# A nanobody against 3-deoxy-manno-octulosonate cytidylyltransferase

A proline in a surface loop marks this site on 3-deoxy-manno-octulosonate cytidylyltransferase. Several nanobody side chains gather around its ring, while a neighbouring target helix presents an arginine, a histidine and a glutamate. All structures and binding outcomes here are computational estimates, and none has been measured.

Target sequence: MPQAVVVIPARWASKRFPGKVLAPLAGRPLVLHACGIASRARTVRRVIVATDDDRVRHAVEEAGFEAAMTAPDHPSGTDRVAEVARGLEEAIVIGLQADEPFLEPGDLDALASAVAAPGGPRLATLAAPLRGREAWLDPNAVKVAAAADGRALYFSRAPIPYVRRGGLLEQPPAGGPPACARLHVGVYAWRREALLEFAGLPPSPLEKAEGLEQLRALEAGWRVLVLPASGRPMGVDTPEDLERAEREFGRTTGTGPR

Starting nanobody: QVQLQESGGGLVQAGGSLRLSCAVSGITLIIDYYYWYRQAPGKQRELVAIILKKGIGYYADSAKGRFTISRDNTKNTVYLQMDNLKPEDTAVYYCNASVGYRTYWGQGTQVTVSS

Predicted complex (target, then binder):
Amino acid sequence: MPQAVVVIPARWASKRFPGKVLAPLAGRPLVLHACGIASRARTVRRVIVATDDDRVRHAVEEAGFEAAMTAPDHPSGTDRVAEVARGLEEAIVIGLQADEPFLEPGDLDALASAVAAPGGPRLATLAAPLRGREAWLDPNAVKVAAAADGRALYFSRAPIPYVRRGGLLEQPPAGGPPACARLHVGVYAWRREALLEFAGLPPSPLEKAEGLEQLRALEAGWRVLVLPASGRPMGVDTPEDLERAEREFGRTTGTGPR
Amino acid sequence: QVQLQESGGGLVQAGGSLRLSCAVSGITLIIDYYYWYRQAPGKQRELVAIILKKGIGYYADSAKGRFTISRDNTKNTVYLQMDNLKPEDTAVYYCNASVGYRTYWGQGTQVTVSS
């Protein structure tokens, strides 16, 4: 079984939800749910919260998890993960966002195993079924098109794929997304060396146009593997998302992540 | 039934001080995390302060240096001392108590800071 390190980028600043990573969810700060998920994955030998702020570091350490201070001006969570990864010896690094409190630990194991396989991809990520037309049209919900073998073909904020059944006058068609339309779940497993190489690459044209950093990997010619997410992933970006997460969490579990 | 009762709000002139209290009843556990949040008209609820079980407090940037969060575990009560108040501090202030995989919110107390 491969051994991976999970790095959870968790900065204080959030435009839509300042201090989000410390916001209360089911009895604990939001970031600790990601820590708990990562700690329950069988392939994960170490969990590190990468932050830019002592408030976050102290809350994480007081709960018994490892934290690392990182540069405050990283342009992305992936760059923050890469900073930590430079000091690691483990071959597999998983970037897990602090705002994914419903991710299944087994999905982290699947990602680590895929990247660790001989001849495996440099980078793997997750996708879930789209839940209705609204998500398909929402530019904040990232869509992914993948080949039958799971190789990512493209990621976009647009409602991909183009569905011809609606004709030219109604695109995307009035019905819901096709079954092949997938919602990208922004969790990544990397070969450590590939992550460090990725962080050194300049932003690519499609990456800039879409505001999607994973397109840099596709434009560099990398095979990016897309695995199915289990369960019902739900991100927290706003206070309203947090309220919805609290209701969902309280209904389905009494013992939530540590 | 767990209940949170905020008190200590009111009207104060800019530069003044207020002390908010939030008493938790209906639970015998020591609370793991207390929060103060606030919500101004037309704005989203925002974090003001958090106090951890060991008593260390942390503050949003807007509150740092002016506000002090504290807790008294024998009374199951959290406090927010607000000094040098500004008109932009006008909001409904909510306490939150988090423990045992559960999160509880108070109904809020109004703080109004006049120019």

Numbering is sequential along each chain, rather than following an antibody scheme. The nanobody's CDR1 and CDR3 meet the target loop around that proline, Pro24, and CDR2 lies against the helix carrying Arg55, His58 and Glu62. Every mutation is in the nanobody, and each variant is compared with the baseline, the best design so far.

## L52Q and V99H

Leu52 in CDR2 packs against the target's Ala59 and Glu62, while Val99 in CDR3 grazes its Gly27. With glutamine and histidine in their places, computed binding drops sharply, and no reliable pose emerges. Losing a nonpolar contact on the helix may matter, but either mutation could be responsible.

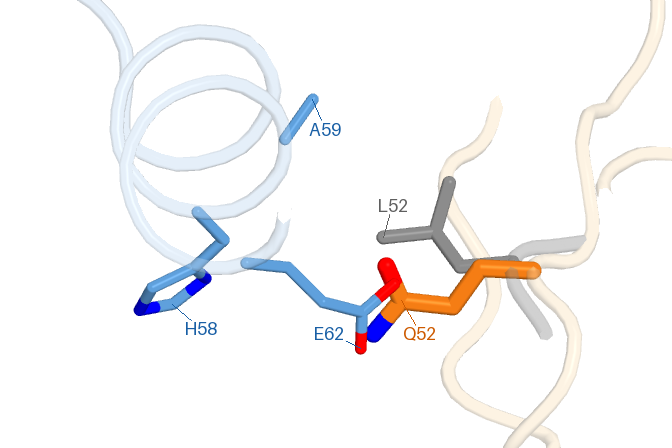
L52Q laid onto the earlier pose near His58, Ala59 and Glu62, with the old side chain gray, the new one orange and target residues blue. Only one of the repeated predictions is pictured each time, with dashes for its possible hydrogen bonds; only those that persist from model to model count as bonds in the text.

## V99A and Y101E

Both positions sit at the edge of the interface: Val99 brushes the target's Gly27, and Tyr101 its Ala26, Gly27 and Gly254. The pair is expected to enhance affinity and becomes the baseline. Ala99 and Glu101 keep the light loop contacts, and the Gly254 contact disappears. These small differences do not explain the gain.

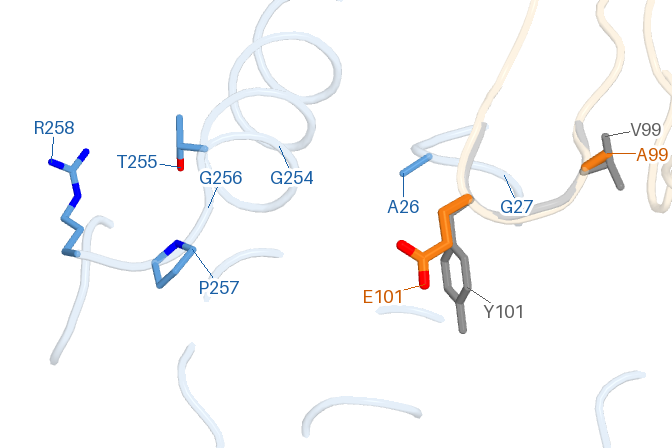
Y101E and V99A beside the target's Ala26, Gly27 and Gly254 to Arg258.

## S98A and A99V

Ser98 in CDR3 rests on the target's Gly27, which Ala99 only skims. Removing the hydroxyl and restoring valine ranks far lower. Both new residues still reach Gly27, though the nanobody's Trp105 loses a contact that it makes with Pro24 in the baseline. The hydroxyl might help shape CDR3, but its effect is not isolated.

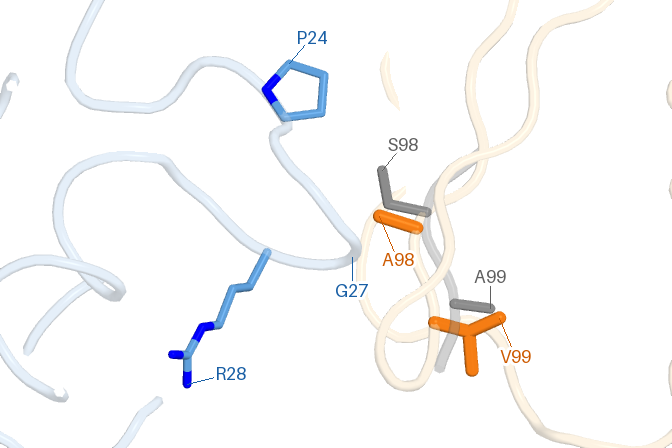
S98A and A99V with the target's Pro24, Gly27 and Arg28.

## S98N and T103K

Ser98 lies against the target's Gly27, and Thr103, also in CDR3, packs on Pro24 and hydrogen-bonds to the Gly27 backbone. These mutations are expected to reduce affinity greatly, and the complex cannot be modelled with confidence. Larger side chains may not fit so close to the target's main chain.

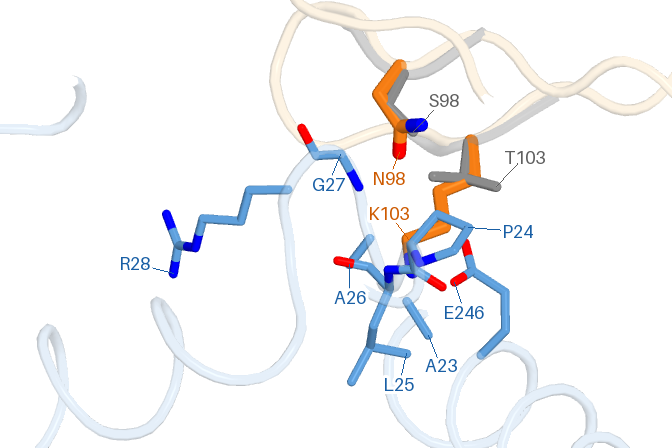
T103K and S98N laid onto the earlier pose, near target residues Ala23 to Arg28 and Glu246.

## Y33I

Tyr33 in CDR1 lies across the target's Arg28 and Pro29. Isoleucine here sends computed binding steeply down. It keeps Pro29 but loses Arg28; elsewhere, the nanobody's Ile50 gains Leu22 and its Trp105 leaves Pro24. A broad aromatic face probably covers arginine and proline together in a way that a short, branched chain cannot.

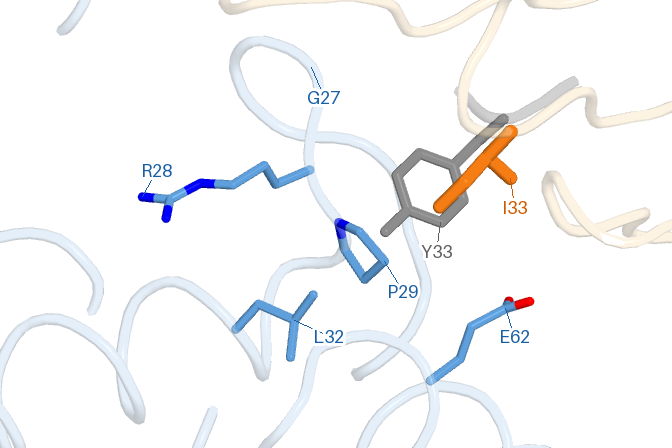
Y33I with the target's Arg28, Pro29 and Leu32.

## A99V and E101F

Ala99 lightly touches the target's Gly27, and Glu101 its Ala26 and Gly27. This more hydrophobic variant ranks lower. Val99 still grazes Gly27, Phe101 packs on Pro257 in the target's tail, and the nanobody's Leu52 loses Ala59. Valine plus an aromatic ring resembles the starting pair, suggesting that greasy bulk is unhelpful at this edge.

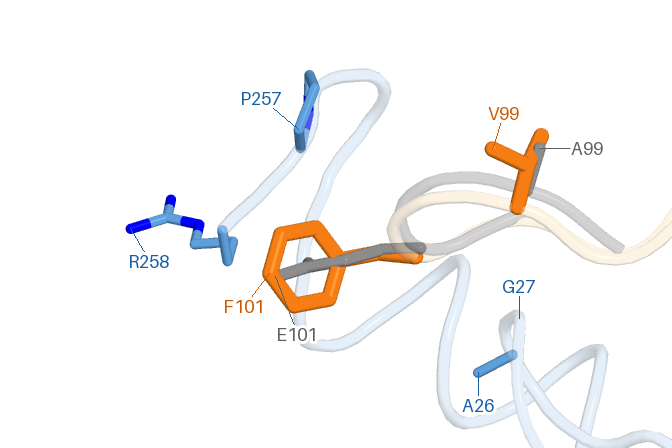
E101F and A99V near the target's Ala26, Gly27 and Pro257.

## T103L

Thr103 combines packing on the target's Pro24 with a hydrogen bond to the Gly27 backbone. Leucine alone is expected to reduce affinity substantially and leaves the pose uncertain. It is bulkier and has no polar group to offer the backbone, and either property could be the problem.

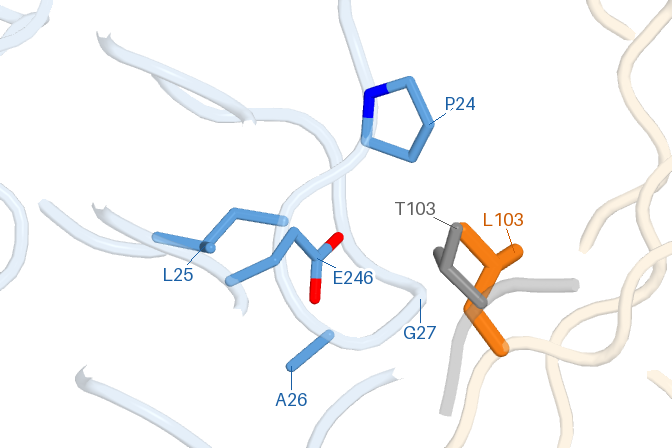
T103L beside target residues Pro24 to Gly27 and Glu246.

## S98L and T103K

Ser98 and Thr103 both contact the target's Gly27, with the threonine also against Pro24. With leucine and lysine, the variant ranks far below the baseline and has no dependable pose. Crowding is plausible again, although T103K is common to both such pairs and could account for both results.

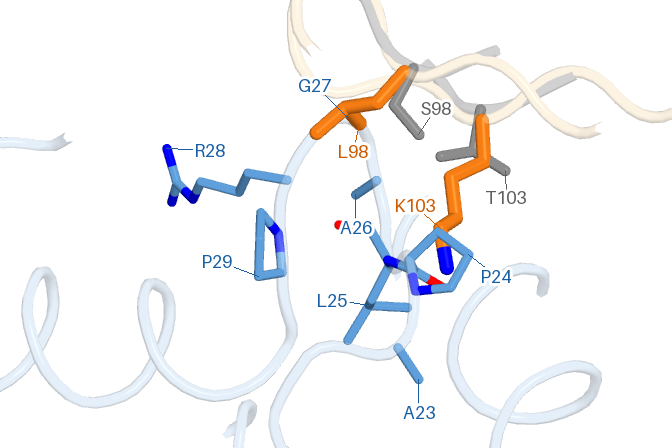
T103K and S98L laid onto the earlier pose along target residues Ala23 to Pro29.

## K53E and Y58Q

In CDR2, Lys53 just reaches the target's Glu62, while Tyr58 packs on Arg55 and His58 and hydrogen-bonds to the histidine. Computed binding falls a long way, with no trustworthy placement of the nanobody. The new glutamate might repel Glu62, and glutamine may pack poorly against Arg55.

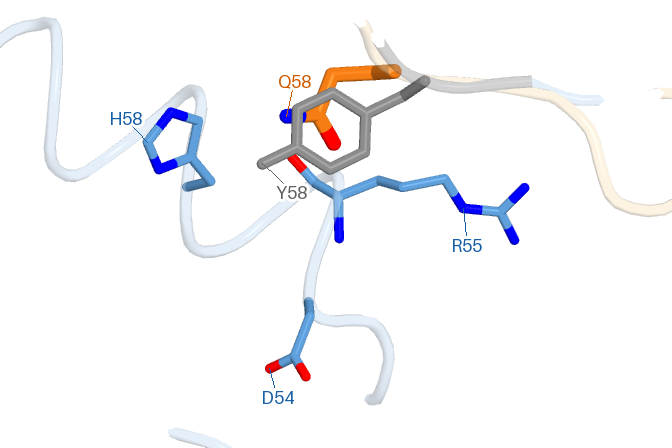
Y58Q near the target's Asp54, Arg55 and His58.

## L52P and E101Q

Leu52 sits on the target's Ala59 and Glu62, and Glu101 skims Ala26 and Gly27. The variant ranks much lower. Gln101 keeps its light contacts, but Pro52 makes no consistent one. The nanobody's Tyr58 loses its hydrogen bond and Trp105 leaves Pro24, although Ile50 gains Leu22. Proline is the likelier cause, since it removes packing and may distort CDR2.

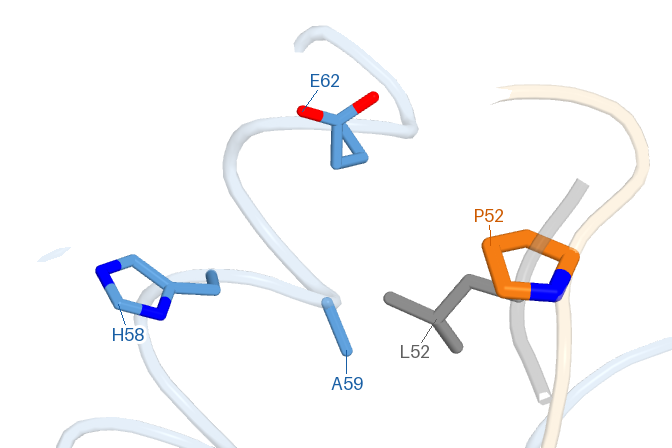
L52P facing the target's His58, Ala59 and Glu62.

## Y35K and Y58V

Tyr35 in CDR1 hydrogen-bonds to the target's Leu22 backbone and packs on Ala23 and Pro24; Tyr58 leans on Arg55 and His58. Replacing both is expected to reduce affinity severely, and no convincing pose remains. A flexible, charged lysine may be a poor substitute for a ring against the loop, though both sides of the interface change at once.

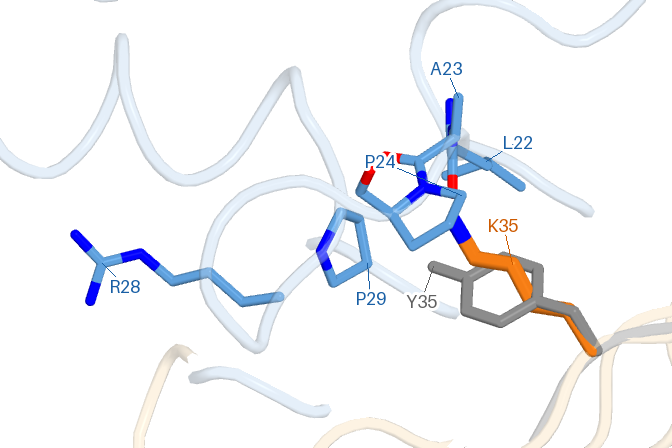
Y35K laid onto the earlier pose beside the target's Leu22, Ala23 and Pro24.

## Y58G

Glycine removes the whole Tyr58 side chain, including its packing on the target's Arg55 and His58 and its hydrogen bond to the latter. Computed binding goes up, and this becomes the baseline. Gly58 scarcely meets Arg55, but the nanobody's Leu52 and Ile56 now pack on the target's His58. The ring may have kept CDR2 from settling against the helix. Trp105 loses Pro24 here too, so that contact seems dispensable.

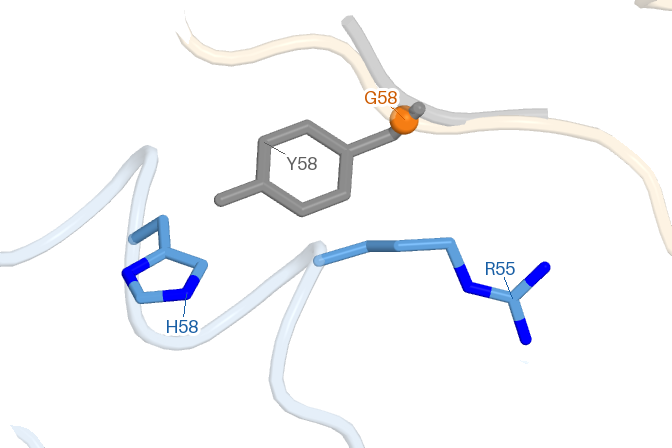
Y58G opposite the target's Arg55 and His58.

## T103N

In this baseline, Thr103 packs on the target's Pro24 and hydrogen-bonds to the Ala26 and Gly27 backbone. Asparagine ranks about level, so threonine stays. Asn103 retains the packing and hydrogen-bonds to the Pro24 and Gly27 backbone and to Glu246. A compact polar side chain apparently suits this spot, though the extra partner brings no predicted gain.

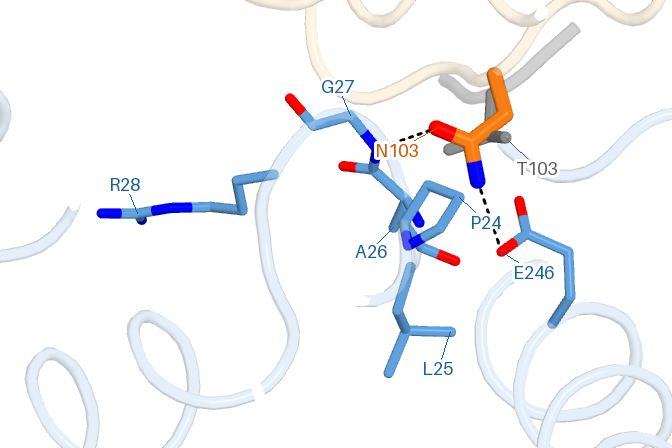
T103N with target residues Pro24 to Arg28 and Glu246.

## R102K and T103F

Arg102 in CDR3 touches the target's Thr255, while Thr103 holds Pro24 and the Ala26 and Gly27 backbone. Computed binding goes down heavily, and the pose becomes unreliable. Lysine preserves the charge, so suspicion falls on phenylalanine, which like leucine is large and nonpolar.

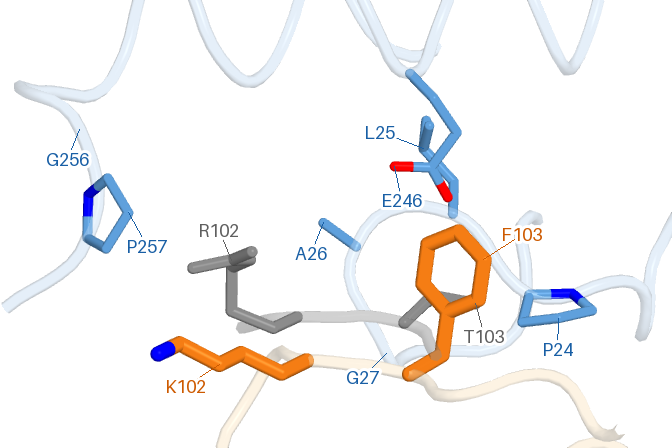
T103F and R102K near target residues Pro24 to Gly27, Glu246 and Pro257.

## I56K and G58L

In CDR2, Ile56 packs on the target's His58, and Gly58 makes only glancing contact with Arg55. The pair ranks higher and is carried forward. Lys56 keeps the histidine contact, Leu58 packs on Arg55, and the nanobody's Ile50 gains Leu22. Meanwhile Leu52 leaves the histidine and Thr103 loses its backbone hydrogen bonds, so those bonds appear not to be essential. Leucine may suit the nonpolar stem of the arginine, but the credit cannot be split between the mutations.

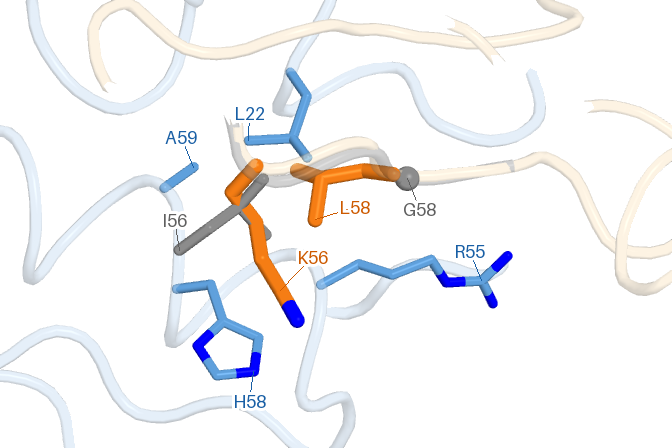
G58L and I56K with the target's Leu22, Arg55, His58 and Ala59.

## Y35H

Tyr35 covers the target's Ala23 and Pro24 and hydrogen-bonds to the Leu22 backbone. With histidine, computed binding is essentially unchanged, and the baseline keeps tyrosine. His35 preserves the hydrogen bond and Pro24 packing but loses Ala23, while the nanobody's Arg102 gains a main-chain hydrogen bond with Gly27. A ring that can donate a hydrogen bond seems sufficient.

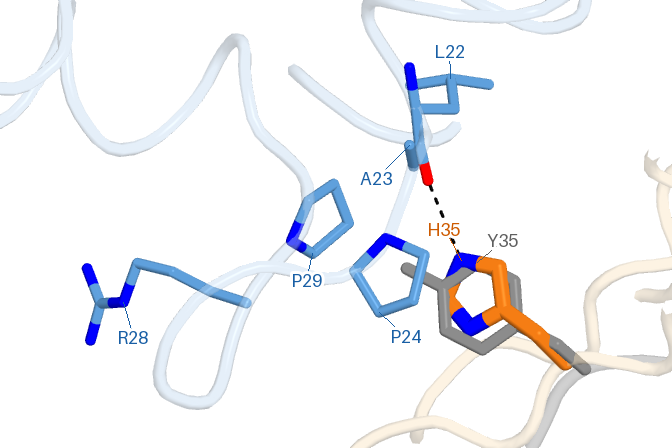
Y35H beside the target's Leu22, Ala23 and Pro24.

## K54N and L58Q

Lys54 in CDR2 packs on the target's Glu62 and hydrogen-bonds to it through its own backbone; Leu58 rests on Arg55. This variant ranks far lower and yields no credible pose. It gives up both a positive charge near the glutamate and nonpolar packing on the arginine, and either loss could matter.

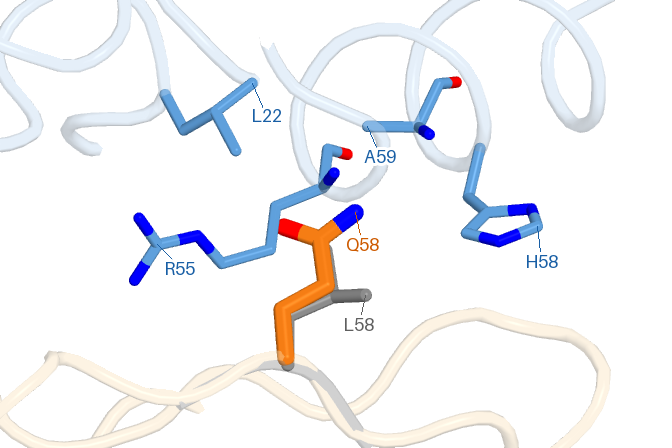
L58Q laid onto the earlier pose near the target's Leu22, Arg55, His58 and Ala59.

## What the target wants from a binder

The best design carries I56K, Y58L, V99A and Y101E. It ranks far above the start, and its interface is predicted with confidence.

Final nanobody: QVQLQESGGGLVQAGGSLRLSCAVSGITLIIDYYYWYRQAPGKQRELVAIILKKGKGLYADSAKGRFTISRDNTKNTVYLQMDNLKPEDTAVYYCNASAGERTYWGQGTQVTVSS

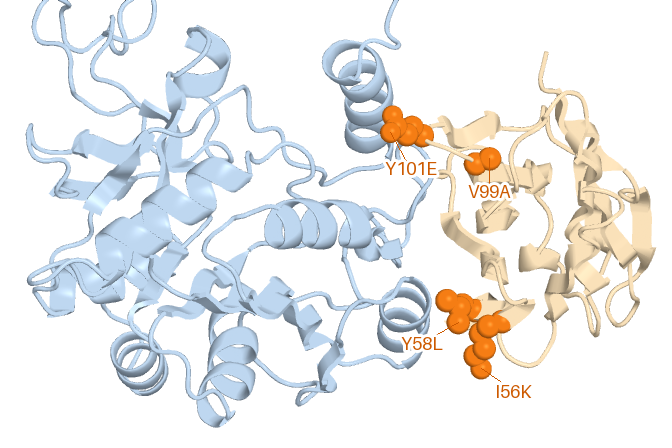
The final complex, with the target pale blue, the nanobody pale orange and side chains that differ from the start as orange spheres.

Along the target's Pro24 loop, the predictions favor an aromatic ring at nanobody position 33, tyrosine or histidine at 35, and compact threonine or asparagine at 103. Serine is the safest choice at 98, although it is never changed alone. At the edge, Ala99 with Glu101 ranks above valine with an aromatic residue.

Against the target's helix, they favor Leu52 on Ala59 and Glu62, and Lys56 with Leu58 on the target's His58 and Arg55. Position 58 needs no aromatic ring, since even glycine outranks tyrosine. Lys53 and Lys54 are worth keeping beside Glu62, though the evidence comes from paired mutations. The framework supplies further, untested contacts: Tyr37 and Leu47 on the target's Pro24 and Trp12, Gln44 on its Pro239, and an Asp61 salt bridge to its Arg55.

The predictions argue most directly against isoleucine at 33 and large side chains at 103. From paired mutations only, they also discourage lysine at 35, proline or glutamine at 52, and glutamine at 58.